# Design review: a minibinder for a DUF402 domain-containing protein

The target was a DUF402 domain-containing protein from Candidatus Bathyarchaeota archaeon.

Target sequence: MESHQTESYIVVEYVRPPDKISIYNNKLLYLDGRVIVSEGVAHPKRPIMVKDEVILDDGYRVIWFIFKGESYDVGKVYDFKGALKGYYCDIIKPPKIVGPNTLRIVDLFLDLWISTSLDTAILDEEEFEEALEKGWIDDETSADARRKLDMLINLVRRGCFPPRFVTEFNRC

Starting binder sequence: NEEEEEKKEQDLLFPLRVLMNNQIFAYQKKKNGDDSDAPTYTFTPAEEELMKEVKAELEKMMGPEKLKDQIKEFQASQ

Modelled complex:
């Protein structure tokens, strides 16, 4: 059992429209007025692949950076041997604090993978198109989500994303 | 036209926030228990170039005083 003096947790209510809710209990690593940093262990139903590479699988450790007021988060992904795999970025509605230890995030179906060599891949584009077609996100929200994704990709190409706070966090 | 201008402004404010957040996060990370020099964050040449480009465009759109106020507000929000 963890010590009360050295361990804190945050609950993340992760909403995927229209009605999917996942609850994550992540170890809190850092908190200030602009960013919440937490650690969780991933349990996807099957390995997530980009080209020929597994980028996320059961047991991978992810350090999540959730920026208050921003429409993205960044997951710093380590495999089960502790090797950095890359960065998993979700396009989201700005996070909402819904309790003293509880954060609500609404996923907008667009995800970006950034490899350690800064190559990018867009994930789940078919789910985004389906969500738009079914009206689970409105046209304005979907257009804004796409614009944010495009801006992130441009920042990666410019050598300005992920933020250095993220890339330098927990360096060994 | 007004809506297009506001969206252009927000599109330019986004990369500015990303760059400025790095500097602010570096200050706050060192605040607790560390008495070394602050700030220690140094922008890379790529970050400096983007900063200059974005600031120049924002200055054209909103003027130097509004831009200065935006940056101060952003820094002061934490």
């Amino acid at each position: 059992m963890e010590s009360h003096q050295t361990e804190s947790y945050i609950v993340v209510e992760y909403v995927r429209p229209p009605d999917k809710i996942s609850i994550y209990n992540n170890k809190l690593l850092y908190l200030d007025g602009r960013v919440i940093v937490s650690e969780g262990v991933a349990h996807p139903k099957r390995p997530i692949m980009v080209k020929d590479e597994v980028i996320l699988d059961d047991g991978y450790r992810v350090i999540w950076f959730i920026f208050k007021g921003e429409s993205y988060d960044v997951g710093k992904v380590y495999d089960f041997k502790g090797a950095l795999k890359g960065y998993y970025c979700d396009i989201i509605k700005p996070p909402k604090i819904v309790g003293p230890n509880t954060l609500r995030i609404v996923d907008l179906f667009l995800d970006l993978w950034i490899s350690t060599s800064l190559d990018t891949a867009i994930l789940d584009e078919e789910e985004f198109e389906e969500a738009l077609e079914k009206g689970w996100i409105d046209d304005e929200t979907s257009a804004d989500a796409r614009r944010k994704l495009d801006m992130l990709i441009n920042l990666v190409r410019r050598g300005c994303f992920p933020p250095r706070f993220v890339t330098e966090f927990n360096r060994c | 036209n007004e809506e297009e201008e506001e969206k252009k402004e927000q599109d330019l404010l986004f990369p500015l926030r990303v760059l400025m957040n790095n500097q602010i996060f570096a200050y706050q990370k060192k605040k607790n228990g560390d008495d070394s020099d602050a700030p220690t964050y140094t922008f890379t040449p790529a970050e400096e170039e983007l900063m200059k480009e974005v600031k120049a465009e924002l200055e054209k759109m909103m003027g130097p005083e509004k831009l200065k106020d935006q940056i101060k507000e952003f820094q002061a929000s934490q």

However plausible they look, all structures and binding effects here were computed, not measured.

## Step 1. Lys7, Phe14 and Glu53

The binder's Lys7 was changed to Gln, Phe14 to Val and Glu53 to Lys. On helix 1, Lys7 had grazed target Arg147, and Phe14 had rested against target Tyr72, Lys148, Met151 and Leu152. Glu53, on helix 2, had formed a salt bridge with target Arg158.

The predicted verdict was destabilizing for binding, so the starting design stayed. Gln7 hydrogen-bonded to Arg147, but the smaller Val14 lost Tyr72 and Leu152, and Lys53 put a positive charge beside Arg158. Lost packing and repulsion probably outweighed the new bond.

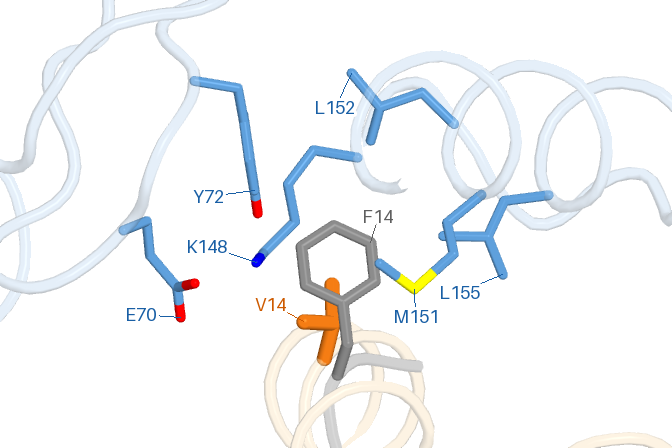
Phe14 to Val, with the old side chain gray, the new one orange and target residues, including Tyr72, Lys148, Met151 and Leu152, blue. Only one of the repeated predictions is pictured each time, with dashes for its possible hydrogen bonds; a bond that most other predictions lack is treated as absent in the text.

## Step 2. Arg17, Asn22 and Phe25

The helix 1 replacements were Arg17 to Leu, Asn22 to Lys and Phe25 to Lys. Arg17 had paired with target Glu70, Asn22 had hydrogen-bonded to the backbone of target Arg164 and Phe165, and Phe25 had contacted target Arg34, Val35, Phe67 and Phe165.

Introducing these sharply lowered predicted affinity, and they were dropped. No reliable binding pose emerged, but both lysines plausibly brought positive charge too close to target arginines.

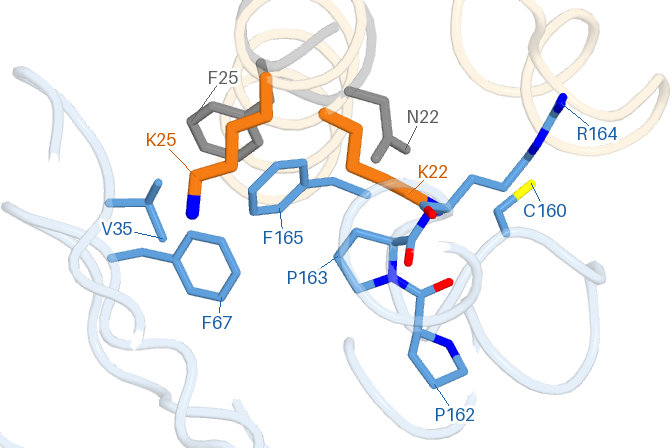
Phe25 to Lys and Asn22 to Lys, overlaid on the earlier pose, with target Val35, Phe67, Arg164 and Phe165.

## Step 3. Asp11, Lys29 and Ser77

The binder's Asp11 became Asn, Lys29 became His and Ser77 became Ala. Asp11 had formed a salt bridge with target Arg147 and touched Met151. Lys29 had brushed target Tyr30 and Phe165, and Ser77 target Arg34.

Predicted affinity stayed level, and the starting design was retained. Asn11 still lay against Arg147 and Met151, His29 engaged target Tyr30, Phe165 and Phe169, and Ala77 made a backbone hydrogen bond with Arg34. Either the salt bridge mattered little or the gains offset its loss.

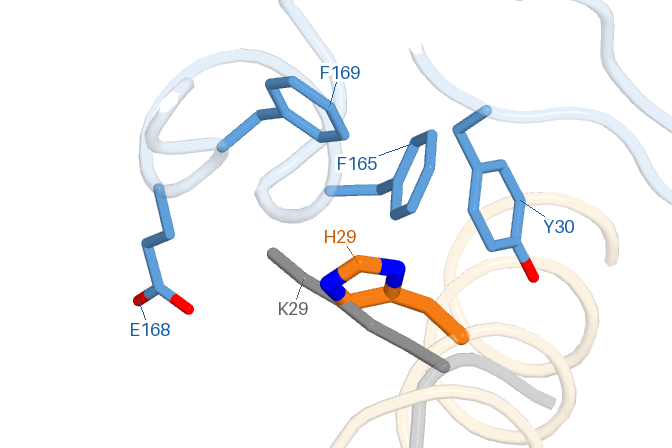
Lys29 to His, with target Tyr30, Phe165 and Phe169.

## Step 4. Val18, Leu19 and Thr44

This step changed Val18 to Trp, Leu19 to Gly and the loop residue Thr44 to Asp. These had touched target Leu155, Cys160 (lightly) and Arg164, respectively.

The variant was predicted to bind much worse and was discarded. Its placement was uncertain. Tryptophan may have crowded the interface, and glycine may have loosened helix 1.

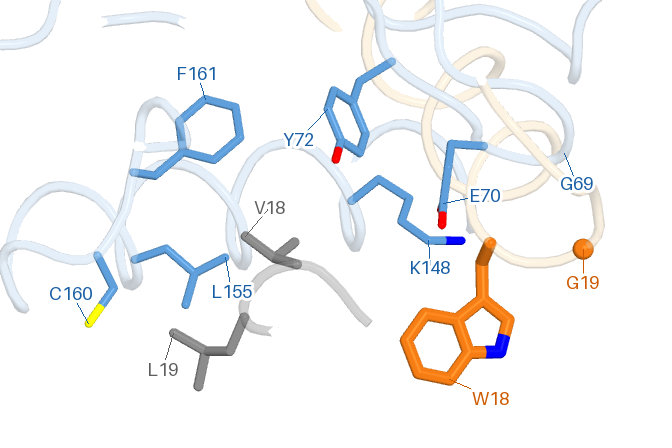
Val18 to Trp and Leu19 to Gly, overlaid on the earlier pose, with target Tyr72, Leu155, Cys160 and Phe161.

## Step 5. Asn21, Asn22 and Phe74

The replacements were Asn21 to Met, Asn22 to Asp and, on helix 3, Phe74 to Trp. Asn21 had hydrogen-bonded to target Arg34, which Phe74 grazed. Asn22 had bonded to the target backbone at Arg164 and Phe165.

This binder outperformed the starting design in predicted binding and became the best design so far. Met21 settled against target Phe67 and Pro163, Asp22 kept the Phe165 bond while lying against Arg164, and Trp74 made a backbone hydrogen bond with Arg34. Added hydrophobic contact and an acid near arginine were plausible contributors, though neither was tested alone.

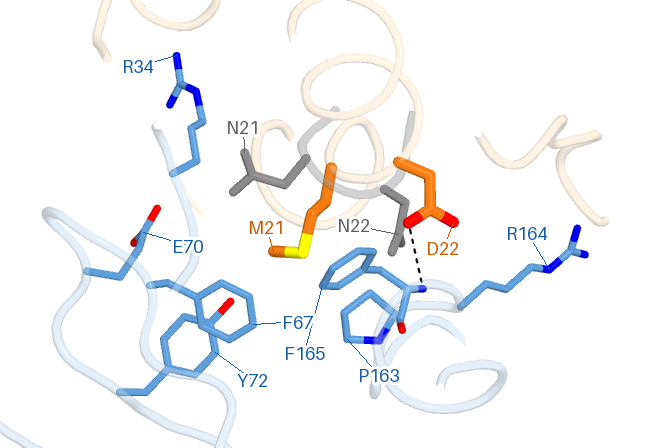
Asn22 to Asp and Asn21 to Met, with target Phe67, Pro163, Arg164 and Phe165.

## Step 6. Asp11, Leu50 and Glu73

The binder's Asp11 was changed to Pro, Leu50 to Glu and Glu73 to Arg. Asp11 had paired with target Arg147, Leu50 on helix 2 had leaned on target Arg158 and Cys160, and Glu73 had no lasting contact.

The computed verdict was strongly destabilizing for binding, and the variant was set aside. It had no dependable pose. Proline may have disrupted helix 1, while Glu50 removed a hydrophobic surface.

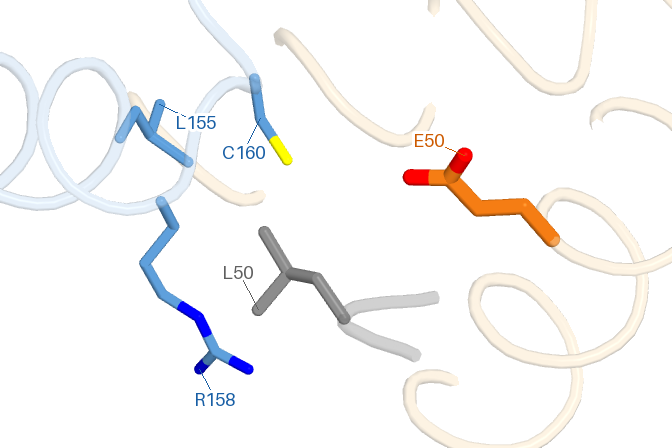
Leu50 to Glu, overlaid on the earlier pose, with target Leu155, Arg158 and Cys160.

## Step 7. Met21, Asp22 and Glu73

Here Met21 became Val, Asp22 became Glu and Glu73 became Gln. Met21 had contacted target Phe67 and Pro163, Asp22 had engaged target Arg164 and Phe165, and Glu73 had stayed clear.

These replacements greatly lowered predicted affinity and were not kept. Val21 only skimmed target Arg34 and Phe67, whereas Glu22 still hydrogen-bonded to the target backbone and Gln73 remained out of contact. Valine's short reach was the likeliest cause, though the contacts hardly explained so large a drop.

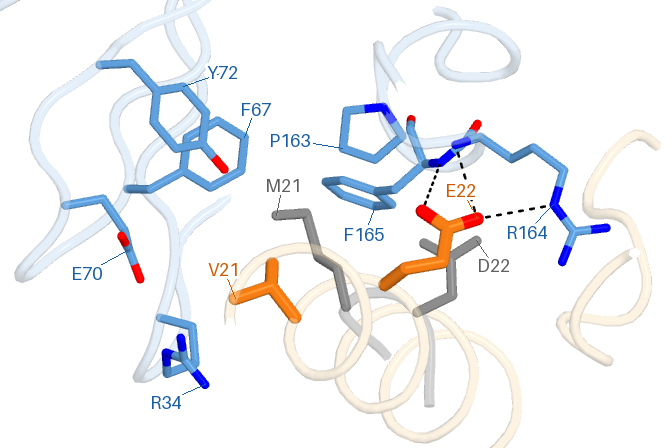
Asp22 to Glu and Met21 to Val, with target Phe67, Pro163, Arg164 and Phe165.

## Step 8. Leu19, Glu47 and Glu49

This step changed Leu19 to Phe and, on helix 2, Glu47 to Lys and Glu49 to Leu. Leu19 and Glu47 had both rested on target Cys160, and Glu49 had grazed target Arg158.

Predicted affinity fell steeply relative to the best design so far, which stood. No convincing pose was found. Losing acids beside an arginine-rich surface may have hurt, as may the bulk of Phe19.

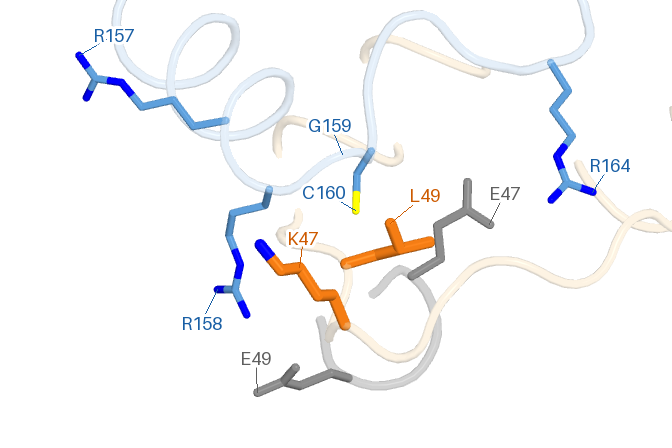
Glu47 to Lys and Glu49 to Leu, overlaid on the earlier pose, with target Arg158, Cys160 and Arg164.

## Step 9. Asp22, Ala46 and Glu53

The replacements were Asp22 to Gly, Ala46 to Val and Glu53 to Arg. Asp22 had engaged target Arg164 and Phe165, Ala46 had brushed target Arg158 and Cys160, and Glu53 had paired with Arg158.

The variant bound far worse in the prediction and was dropped. Its pose was unresolved, but glycine offered no side chain for hydrogen bonding, and Arg53 probably repelled Arg158.

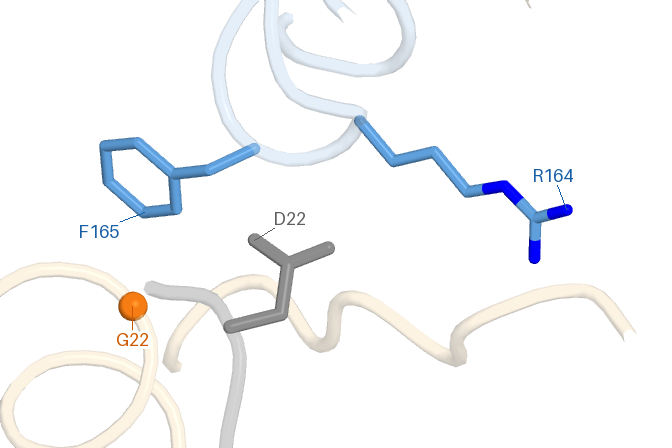
Asp22 to Gly, overlaid on the earlier pose, with target Arg164 and Phe165.

## Step 10. Phe14, Glu53 and Ala76

The binder's Phe14 became Leu, Glu53 became Phe and Ala76 became Asp. Phe14 had spanned target Tyr72, Lys148, Met151, Leu152 and Leu155. Glu53 had paired with target Arg158, and Ala76 had no persistent contact.

This binder underperformed the best design so far in predicted binding and was not adopted. Leu14 reached only Lys148, and neither Phe53 nor Asp76 settled on the target. As in step 1, shrinking residue 14 and losing the salt bridge were both suspects.

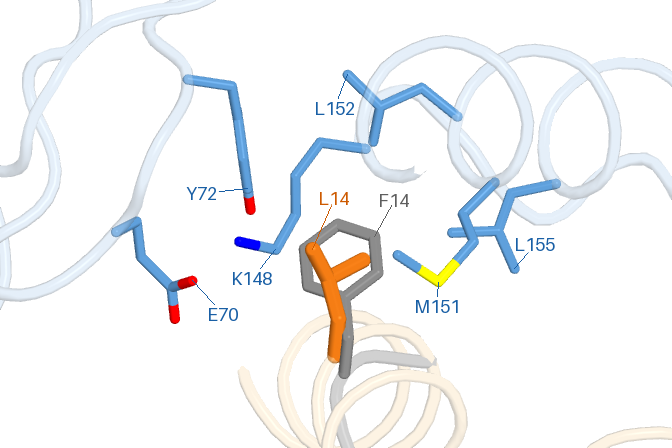
Phe14 to Leu, with target Tyr72, Lys148, Met151, Leu152 and Leu155.

## Step 11. Val18, Phe25 and Ser77

This step changed Val18 to Asn, Phe25 to Tyr and Ser77 to Lys. Val18 had touched target Leu155, Phe25 had lain against target Arg34, Val35 and Phe165, and Ser77 had hydrogen-bonded to Arg34.

The predicted verdict was destabilizing for binding, so nothing was carried forward. Asn18 hydrogen-bonded to target Tyr72, Tyr25 merely grazed target Tyr30, and Lys77 lost contact. Polar groups seemed poorly suited to the hydrophobic sites around binder positions 18 and 25.

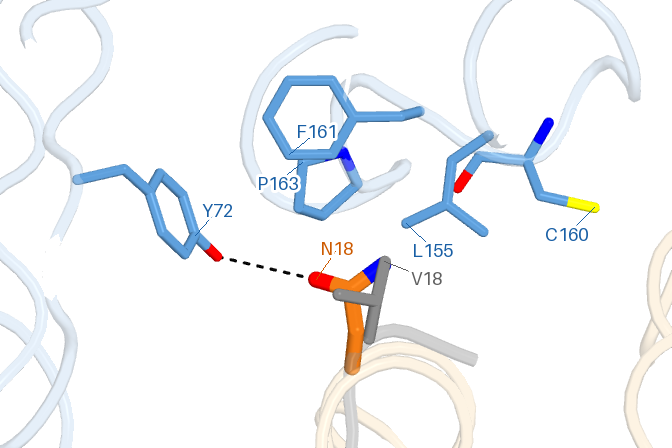
Val18 to Asn, with target Tyr72, Leu155 and Phe161.

## Step 12. Lys7, Phe14 and Glu47

The replacements were Lys7 to Glu, Phe14 to Pro and Glu47 to Asp. Lys7 had sat near the like charge of target Arg147, Phe14 had covered the patch around target Tyr72 and Met151, and Glu47 had touched target Cys160.

Introducing them cut predicted affinity severely, and they were discarded. No trustworthy pose remained. Proline both removed the aromatic ring and probably distorted helix 1, masking any benefit from Glu7.

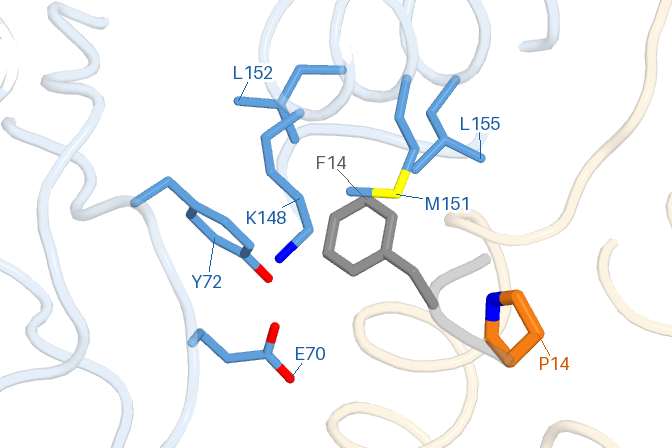
Phe14 to Pro, overlaid on the earlier pose, with target Tyr72, Lys148, Met151 and Leu152.

## Step 13. Phe25, Tyr41 and Leu50

Here Phe25 became Leu, Tyr41 became Phe and Leu50 became Tyr. Phe25 had contacted target Arg34, Val35 and Phe165, the loop residue Tyr41 target Arg164, and Leu50 target Arg158 and Cys160.

Predicted affinity rose, making this the best design so far. Leu25 and Phe41 preserved their predecessors' contacts, while Tyr50 added packing against target Leu155 and a hydrogen bond to target Asn154. The binder's Val18 also gained target Tyr72, Leu152 and Phe161. Tyrosine's longer reach plausibly helped, but Leu25 may also have let helix 1 sit more snugly.

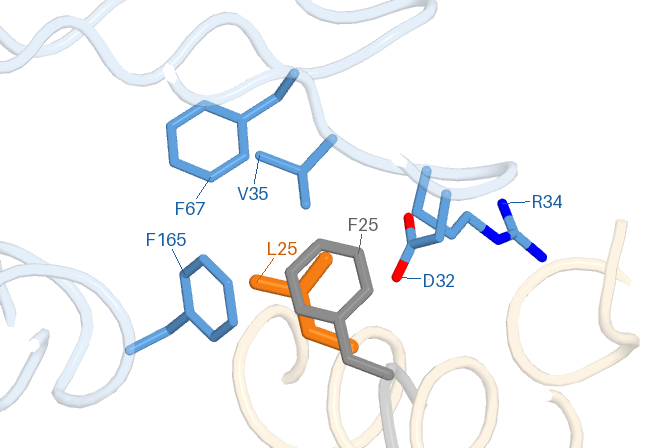
Phe25 to Leu, with target Arg34, Val35, Phe67 and Phe165.

## Step 14. Lys29, Ala38 and Gln70

The binder's Lys29 was changed to Ala, Ala38 to Val and Gln70 to Val. Only Lys29 had regularly approached the target, brushing Tyr30 and Asp32.

The variant was predicted to bind about as well and was not adopted. Ala29 brushed the same residues and neither valine engaged, suggesting that these positions were peripheral.

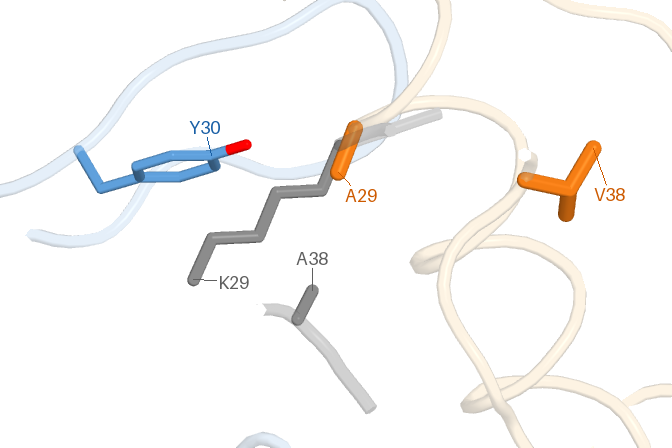
Lys29 to Ala and Ala38 to Val, with target Tyr30.

## Step 15. Pro15, Ala38 and Gln75

This step changed Pro15 to Leu, Ala38 to Val and Gln75 to Met. Pro15 had rested on target Met151, Ala38 had stayed clear, and Gln75 had grazed target Arg34.

This binder matched the best design so far in predicted binding and did not displace it. Leu15 added target Leu155, while Val38 and Met75 made no lasting contact. Losses elsewhere, including the salt bridge between binder Glu47 and target Arg164, may have cancelled the gain.

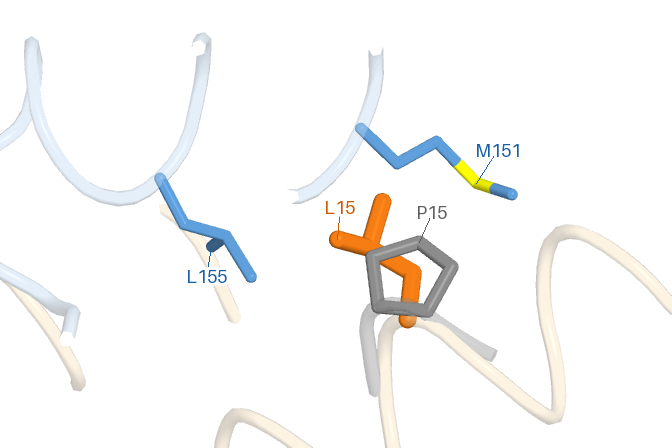
Pro15 to Leu, with target Met151 and Leu155.

## Step 16. Asp11, Ile24 and Phe41

The replacements were Asp11 to Lys, Ile24 to Trp and Phe41 to Met. Asp11 had paired with target Arg147, while Ile24 and Phe41 had lain against target Arg34 and Arg164, respectively.

The computed verdict was heavily destabilizing for binding, and the variant was dropped. It could not be placed reliably. Lys11 may have repelled Arg147, a penalty the neutral Asn11 avoided, and Trp24 may have been too bulky.

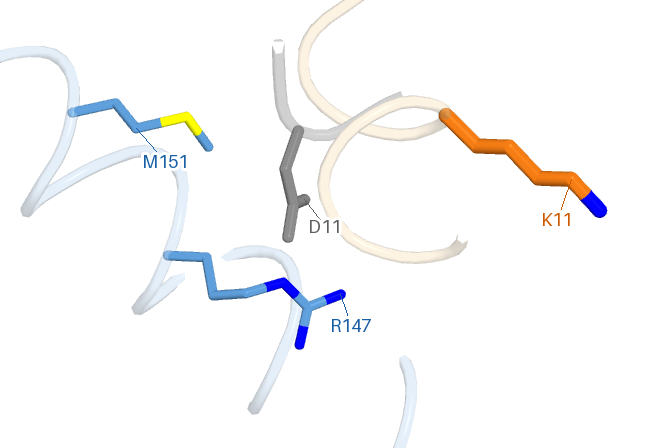
Asp11 to Lys, overlaid on the earlier pose, with target Arg147 and Met151.

## Step 17. Asp35, Gln70 and Gln75

The binder's Asp35 became Asn, Gln70 became Val and Gln75 became Met. The first two had no regular target contact, and Gln75 had grazed target Arg34.

Introducing these left predicted affinity essentially unchanged, and they were not kept. Met75 still grazed Arg34 and the others stayed clear. Binder Gln28 gained a hydrogen bond to Arg34 while Asp22 lost its salt bridge with target Arg164, perhaps an even trade.

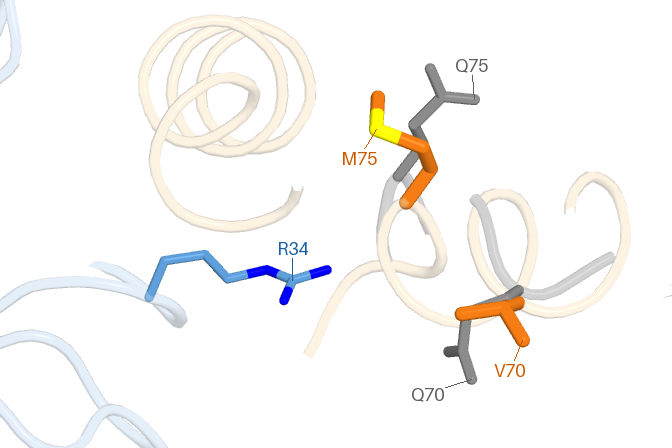
Gln75 to Met and Gln70 to Val, with target Arg34.

## The final design

The overall best came from step 13 and combined Met21, Asp22 and Trp74 with Leu25, Phe41 and Tyr50. It was predicted to bind far better than the start, with a confidently modelled interface.

Final binder sequence: NEEEEEKKEQDLLFPLRVLMMDQILAYQKKKNGDDSDAPTFTFTPAEEEYMKEVKAELEKMMGPEKLKDQIKEWQASQ

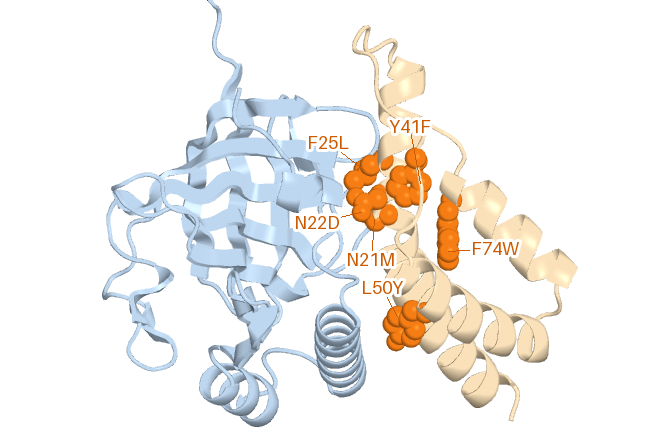
The final complex, with the target pale blue, the binder pale orange and side chains differing from the start as orange spheres.

## What this target wants

Replacements always came in groups, so the preferences at individual positions were inferred. The predictions favored a hydrophobic face on binder helix 1. Phe14 supplied a broad ring against target Tyr72, Met151 and Leu152, and Val18 a compact side chain against Leu155 and Phe161. Met21 provided a long reach to target Phe67 and Pro163, and Leu25 a nonpolar contact with Val35 and Phe165. On helix 2, Tyr50 combined packing on target Leu155, Arg158 and Cys160 with a hydrogen bond to Asn154.

Around this core, the predictions favored complementary charges: binder Asp22 and Glu47 at target Arg164, Glu53 at Arg158, and Arg17 at Glu70. Asp22 also hydrogen-bonded to the target backbone. Asp11 paired with target Arg147, although Asn appeared tolerable there. Binder positions 29, 38, 70 and 75 offered little leverage.

The predictions argued against positive charges facing the target's arginines, smaller side chains at binder position 14, valine at 21, polar groups at 18 or 25, extra bulk at 18, 19 or 24, and new prolines or glycines within helix 1.